User: What chemical problem does this site on the YlmC/YmxH family sporulation protein from Eubacteriales pose for an antibody?

Advisor: Its strands and loops mix hydrophobic side chains with charges and exposed backbone. A binder must cover the greasy patches while replacing the water around any polar group it buries. All structures and effects here are predicted, and none is measured.

User: Here are the sequences, numbered sequentially along each chain rather than by an antibody scheme.

Target: MRFWELSNKDVINCKNGHRLGCVGDLEIDVCKLCITDFYVPTGGKYCGCLGKKSEYKIPVGAVIRIGVDSILVDIDEKKCLVK

Starting Fv: VH: QVQLVQSGGEVKKPGASVKVSCKASGYTSKSYFISWVRQAPGQGLEWMGWILVDFGVTNYEQKFQGRVTMTTDTSTGTAYMELRSLTSDDTAVYYCAREPPSAPSYFDDDDSDVWGQGTTVTVSS VL: DIQLTQSPDSLAVSLGERATINCKSSQSVYYESYEVDFLAWYQQKPGQPPKLLIYWGKHRASGVPDRFSGSGSGTDFTLTISSLQAEDVAVYYCQQDDDSGRTFGGGTKVDIK

In silico complex, binder last:
Amino acid sequence: MRFWELSNKDVINCKNGHRLGCVGDLEIDVCKLCITDFYVPTGGKYCGCLGKKSEYKIPVGAVIRIGVDSILVDIDEKKCLVK
Amino acid sequence: QVQLVQSGGEVKKPGASVKVSCKASGYTSKSYFISWVRQAPGQGLEWMGWILVDFGVTNYEQKFQGRVTMTTDTSTGTAYMELRSLTSDDTAVYYCAREPPSAPSYFDDDDSDVWGQGTTVTVSS
Amino acid sequence: DIQLTQSPDSLAVSLGERATINCKSSQSVYYESYEVDFLAWYQQKPGQPPKLLIYWGKHRASGVPDRFSGSGSGTDFTLTISSLQAEDVAVYYCQQDDDSGRTFGGGTKVDIK
Repeated sequence: MRFWELSNKDVINCKNGHRLGCVGDLEIDVCKLCITDFYVPTGGKYCGCLGKKSEYKIPVGAVIRIGVDSILVDIDEKKCLVK
Repeated sequence: QVQLVQSGGEVKKPGASVKVSCKASGYTSKSYFISWVRQAPGQGLEWMGWILVDFGVTNYEQKFQGRVTMTTDTSTGTAYMELRSLTSDDTAVYYCAREPPSAPSYFDDDDSDVWGQGTTVTVSS
Repeated sequence: DIQLTQSPDSLAVSLGERATINCKSSQSVYYESYEVDFLAWYQQKPGQPPKLLIYWGKHRASGVPDRFSGSGSGTDFTLTISSLQAEDVAVYYCQQDDDSGRTFGGGTKVDIK
């Protein structure tokens, strides 16, 4: 799967049904050559627009399923919010 | 235009189960979920849970844990709510609703909610 | 768990006068990430399903008349009908969502005096 395709899916928190946005960035462990986290920007109509102030850092272990249109996660949104 | 059409009213005896269907017709957005809400005669609205239609993932209100099962049949676009071990306290109108897109999302242009017509369930001996 | 307490339980208002309905949350419903309160107002007319009026504390849903307005933030919210019309006779509910699900207030019945 290309990152572009992943980044076009809606991230949905199964805990509360909230649509958090789209994946805008990845954290990579370069030693293990693996993805460790997804970053989902907050604010505005466009992901990462208008002086991004915060984002959700979502560990890949919190991903439940990657579907055709959506990525289902199970997170505590307040604990995943980073500035 | 999305419409939610529910199955018809039912009369049940205590201890029985009821299964209410909710079919979406017309245009639907991608990824959505259906809430189930009930209303006893002369009482307020009571949220029972929701199901995320595309994944079949559910969240039940604590009061209904163990008595309710929400399912979806993706081939027909139909959601179901089954309530077991009925008592007279379960006499109510049961609604399905597509959650308003205005809960936290900025990405859905439709800010209208959609409700089924309601299904009356009467539990009497 | 978040509890919503509405007041009053019922309200009688003359046609054309202001109706004011309060909703108090046991915890803040403010969502810092989006800078909005996750509080909605629903109208339910006799014999009908509920209908969304207000979301995010103060944003009117499509097709809702300007006489309906929401205000407040955090834990204290108000629905105002600036000039009551005959078709506004209904029960009004506030609603929030959080990680444990959805909660409705107990409802406020609005009648014509």

Is heavy-chain L52R + light-chain Y34F predicted to improve binding?

Advisor: No, it ranks below the parent, our best design so far. In the parent, heavy-chain L52 rests on target I12 and light-chain Y34 hydrogen-bonds to target L20's backbone. A charge beside isoleucine may be costly, but the mutant's pose is too uncertain to tell.

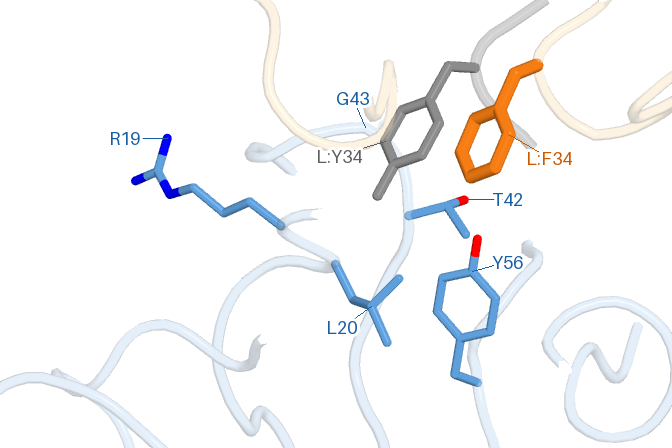
Light-chain Y34F near target L20, T42 and Y56, with the old side chain gray, the new orange and the target blue. These views use one predicted model apiece and draw its polar contacts as dashes; a bond that most other predictions lack is treated as absent in the text.

User: Would heavy-chain D54E + light-chain D98Y strengthen the modelled grip?

Advisor: Yes, greatly, and this becomes the parent. In CDR-H2, D54 has no steady contact, whereas E54 hydrogen-bonds to the target backbone at V68, D69 and S70, and to S70's side chain. Its extra reach seems to outweigh the like charge of target D69. Light-chain Y98 adds a backbone hydrogen bond to target H18, so either mutation may contribute.

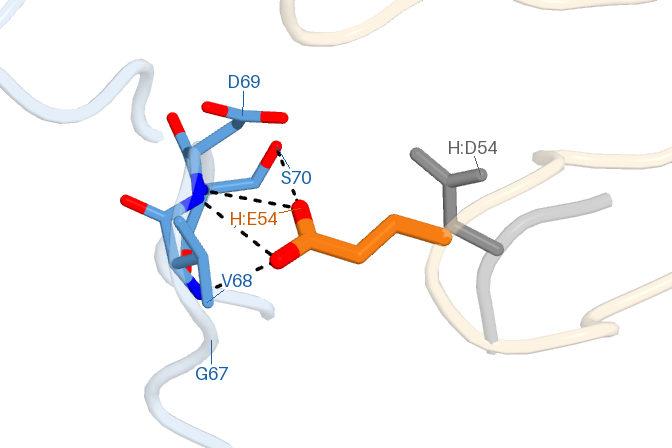
Heavy-chain D54E beside target G67 through S70.

User: Does heavy-chain F33Y + light-chain Y31G weaken or strengthen predicted binding?

Advisor: It weakens it. Heavy-chain F33 covers target I12 and G17, while tyrosine only grazes G17. Glycine gives up light-chain Y31's contact with target H18 and hydrogen bond to E77. Either loss could matter.

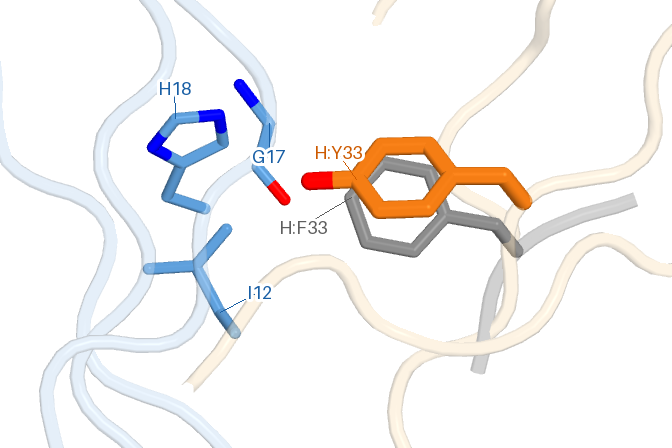
Heavy-chain F33Y near target I12, G17 and H18.

User: Is computed binding diminished in the heavy-chain E54N + Y106Q mutant?

Advisor: Yes. Q106 gains contact with target G21, but the shorter, neutral N54 loses glutamate's hydrogen bonds to target V68 through S70. That network is probably worth more than relief from repulsion.

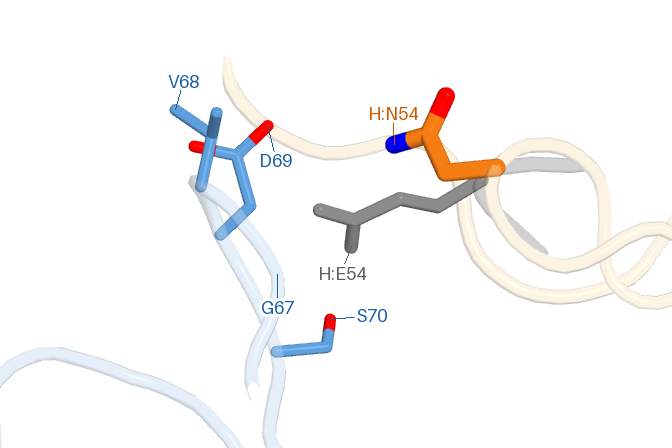
Heavy-chain E54N beside target G67 through S70.

User: Can I order heavy-chain V57E + Y106R without expecting to lose binding?

Advisor: Yes, it is predicted to hold steady, though the parent stays. Both original residues only skim the target. E57 reaches target C14 and R106 hydrogen-bonds to target N8's backbone, perhaps gaining no more than it costs to shed their water.

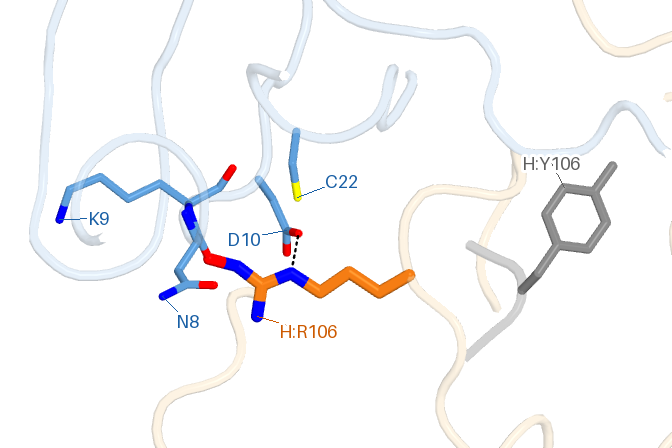
Heavy-chain Y106R near target N8 and C22, with the old binder laid onto the new pose.

User: Suppose someone swaps in light-chain S33G + Y34F. Is that a predicted upgrade?

Advisor: Yes, and it is the new parent. In CDR-L1, G33 trades serine's hydrogen bond to target Y56 for a backbone bond to target T42. F34 loses the bond to target L20 but still lies against L20, T42 and Y56. The hydroxyl looks dispensable, and glycine may let the loop settle closer.

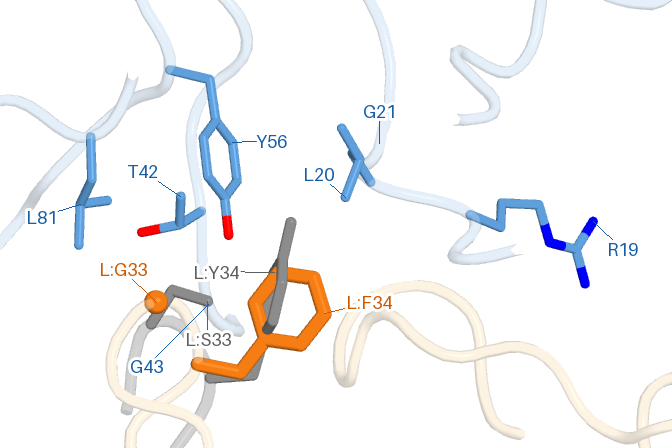
Light-chain S33G and Y34F near target L20, T42, Y56 and L81.

User: Does heavy-chain K30R + light-chain Y31H improve binding in the model?

Advisor: No, it is roughly neutral and is not kept. Heavy-chain R30 exchanges a hydrogen bond to target N8's backbone for a salt bridge with target D69. Light-chain H31 keeps the bond to target E77 but loses H18 and Y56. Gain and loss may cancel.

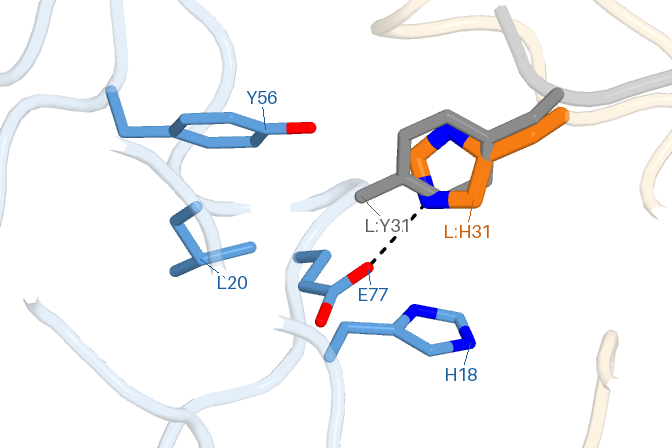
Light-chain Y31H near target H18, Y56 and E77.

User: Would heavy-chain L52V + S102Q + light-chain R102S strengthen the predicted grip?

Advisor: No, it weakens it. Heavy-chain V52 still meets target I12, and Q102 keeps serine's hydrogen bond to target R19's backbone, though with less packing. The clearest loss is light-chain R102's bond to target N16's backbone, which serine is presumably too short to make.

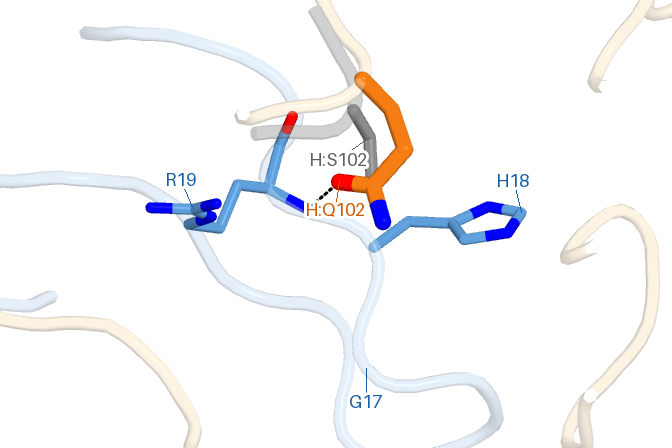
Heavy-chain S102Q beside target G17, H18 and R19.

User: Does light-chain F34L + F38L weaken or strengthen modelled binding?

Advisor: Neither, so the parent stands. L34 keeps target T42 but loses L20 and Y56, and L38 pulls back from target H18. New CDR-H3 contacts with target H18 and R19 may compensate for the missing rings.

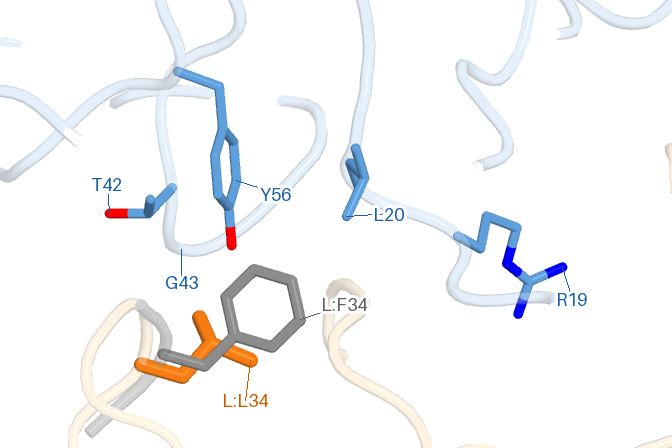
Light-chain F34L near target L20, T42 and Y56.

User: Is predicted binding diminished with heavy-chain W50Y + light-chain Y31L + F38H?

Advisor: No, it is about level, and the parent stays. Light-chain H38 still meets target H18, but L31 loses its hydrogen bonds to target Y56 and E77, and heavy-chain Y50 only brushes target N16 and G17, which tryptophan covers. The contacts don't explain this tolerance.

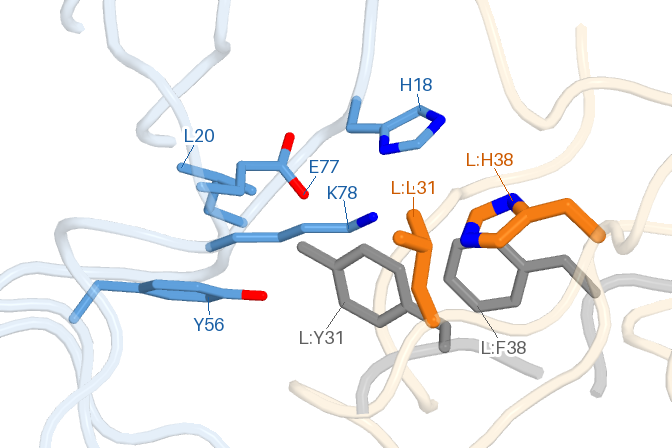
Light-chain Y31L and F38H near target H18, Y56 and E77.

User: Can I order heavy-chain F55Q + light-chain E32D without a predicted loss?

Advisor: No, binding likely drops. Heavy-chain F55 lies across target R65, G67, S70 and L72, and glutamine's hydrogen bonds to R65 and S70 may be poor replacements for that broad cover. The shorter light-chain D32 also loses a salt bridge with target K83.

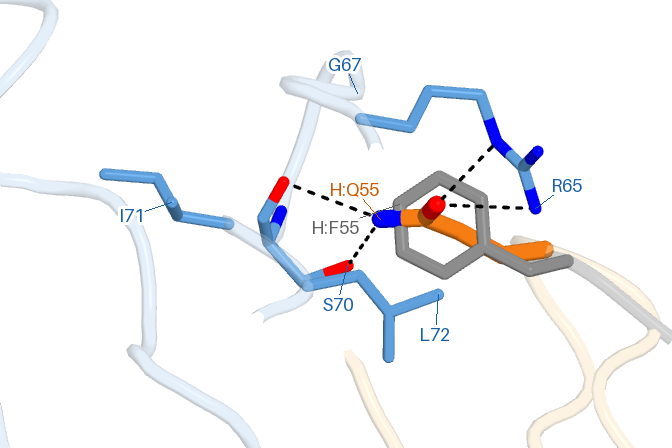
Heavy-chain F55Q near target R65, G67, S70 and L72.

User: Suppose heavy-chain W50T + S102T goes in. Is that a computed upgrade?

Advisor: No, a downgrade. T50 leaves target N16 and G17 uncovered. T102 still hydrogen-bonds to target R19's backbone but loses serine's snug fit against H18 and R19. Since tyrosine is tolerated at heavy-chain 50, that position may need an aromatic ring.

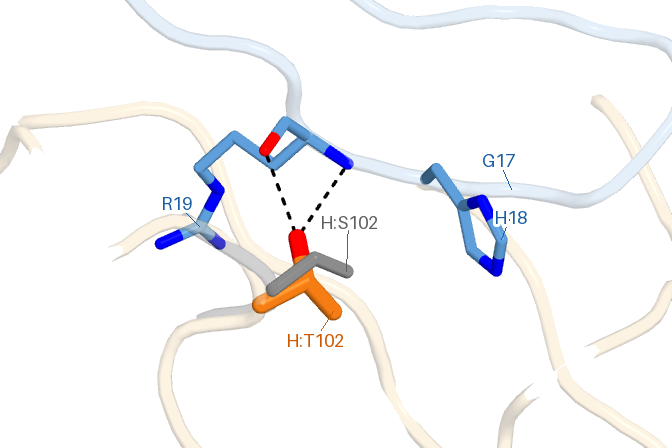
Heavy-chain S102T beside target G17, H18 and R19.

User: Is heavy-chain S31Y + W50S + light-chain R102N expected to improve binding?

Advisor: No, it is far worse. Heavy-chain S31 hydrogen-bonds to target D10, R19, D69 and S70, in a niche probably too tight for tyrosine. Heavy-chain W50 and light-chain R102 both engage target N16. None of the replacements holds a steady contact.

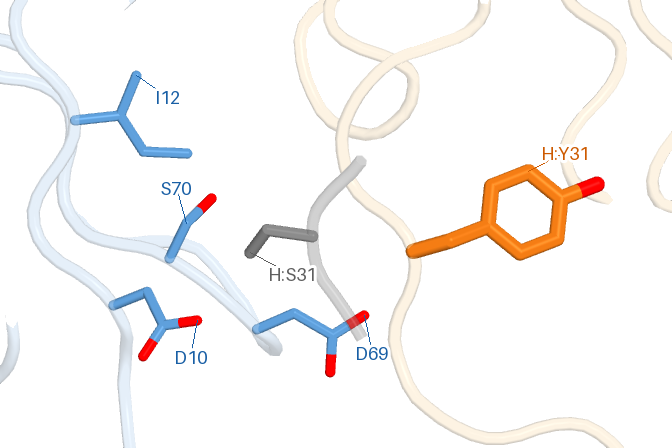
Heavy-chain S31Y near target D10, D69 and S70.

User: Would heavy-chain S102A + light-chain Y31L + Y98L tighten the modelled grip?

Advisor: No, it loosens it. Heavy-chain A102 lacks the hydroxyl that bonds to target R19's backbone. Light-chain L98 keeps its backbone bond to target H18, while L31 again loses its hydrogen bonds. Y31L also appears in a neutral mutant, so suspicion leans toward the other two.

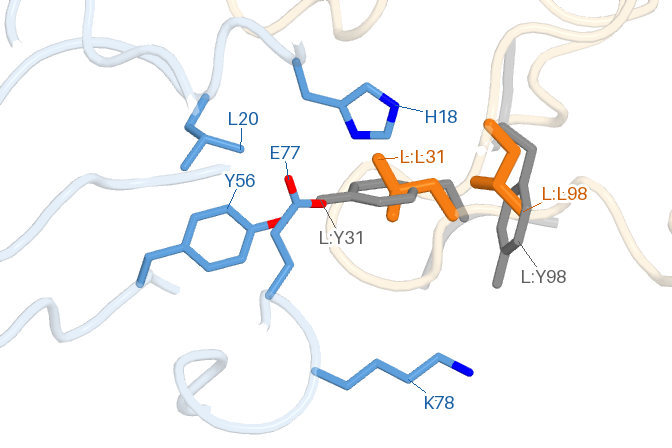
Light-chain Y31L and Y98L near target H18, Y56, E77 and K78.

User: Does heavy-chain E54N + light-chain G33W + S100Q weaken or strengthen predicted binding?

Advisor: It weakens it sharply. Heavy-chain N54 reduces glutamate's network to a bond with target D69. Light-chain W33 reaches target S54, L81 and K83 but forfeits the backbone bond to T42, and Q100 eases off target N16. The added bulk apparently cannot offset these losses.

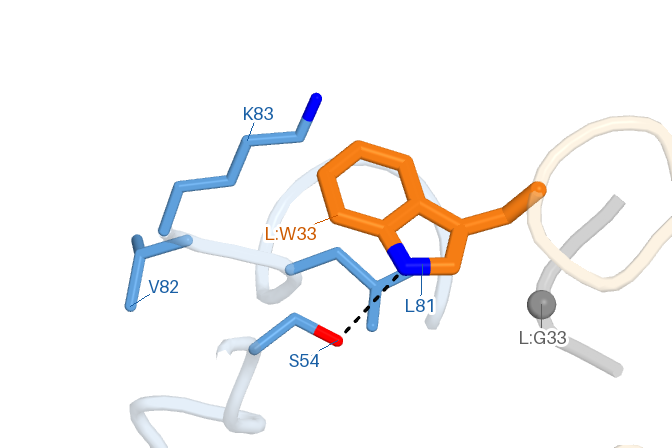
Light-chain G33W near target S54, L81 and K83, with the old binder laid onto the new pose.

User: Is computed binding diminished in the heavy-chain K30R + P101M + S105P mutant?

Advisor: No, it is enhanced, and the mutant is kept. R30 again forms a salt bridge with target D69. In CDR-H3, P101 only grazes target R19, whereas M101 nestles against I12 and R19 and pairs with R19's backbone, plausibly through the amide hydrogen that proline lacks. P105 makes light contact with target T42 and G43, where serine has none. No mutant separates these contributions.

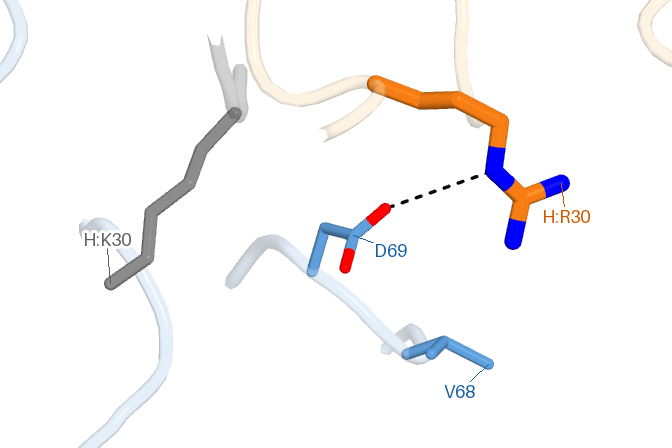
Heavy-chain K30R near target V68 and D69, with the old binder laid onto the new pose.

User: Which design is best overall?

Advisor: That one, carrying heavy-chain K30R + D54E + P101M + S105P and light-chain S33G + Y34F + D98Y. Its predicted binding is far better than at the start, with a moderately confident interface.

Final Fv: VH: QVQLVQSGGEVKKPGASVKVSCKASGYTSRSYFISWVRQAPGQGLEWMGWILVEFGVTNYEQKFQGRVTMTTDTSTGTAYMELRSLTSDDTAVYYCAREPMSAPPYFDDDDSDVWGQGTTVTVSS VL: DIQLTQSPDSLAVSLGERATINCKSSQSVYYEGFEVDFLAWYQQKPGQPPKLLIYWGKHRASGVPDRFSGSGSGTDFTLTISSLQAEDVAVYYCQQDYDSGRTFGGGTKVDIK

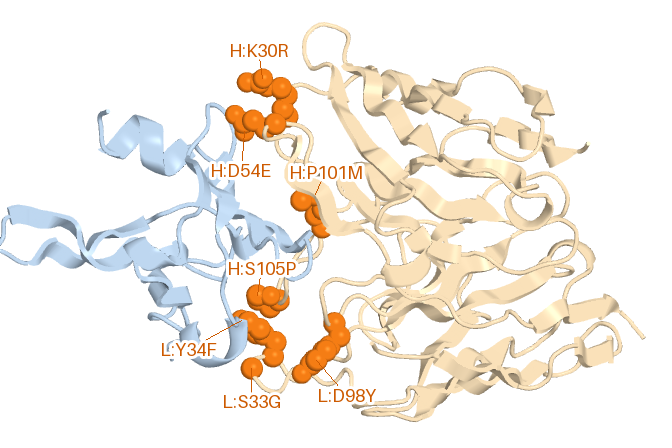
The final complex, with the target pale blue, the binder pale orange and side chains that differ from the start as orange spheres.

User: What does this target want from a binder?

Advisor: The predictions favor pairing with its exposed backbone and covering the hydrophobic surface alongside, though combined mutations make each preference an inference. On the heavy chain, that means glutamate at 54 for the target's V68 to S70 turn, phenylalanine at 55 and leucine at 52 over target L72 and I12, and aromatic rings at 33 and 50. Small serines suit 31 and 102, methionine at 101 fits target R19, and arginine at 30 complements target D69.

On the light chain, they favor glycine at 33, a hydrophobic residue at 34, tyrosine at 98 near target K78, and arginine at 102 for target N16's backbone. They argue against shortening heavy-chain 50 or 54 or light-chain 102, adding bulk at heavy-chain 31 or light-chain 33, and putting polar side chains at heavy-chain 52 or 55.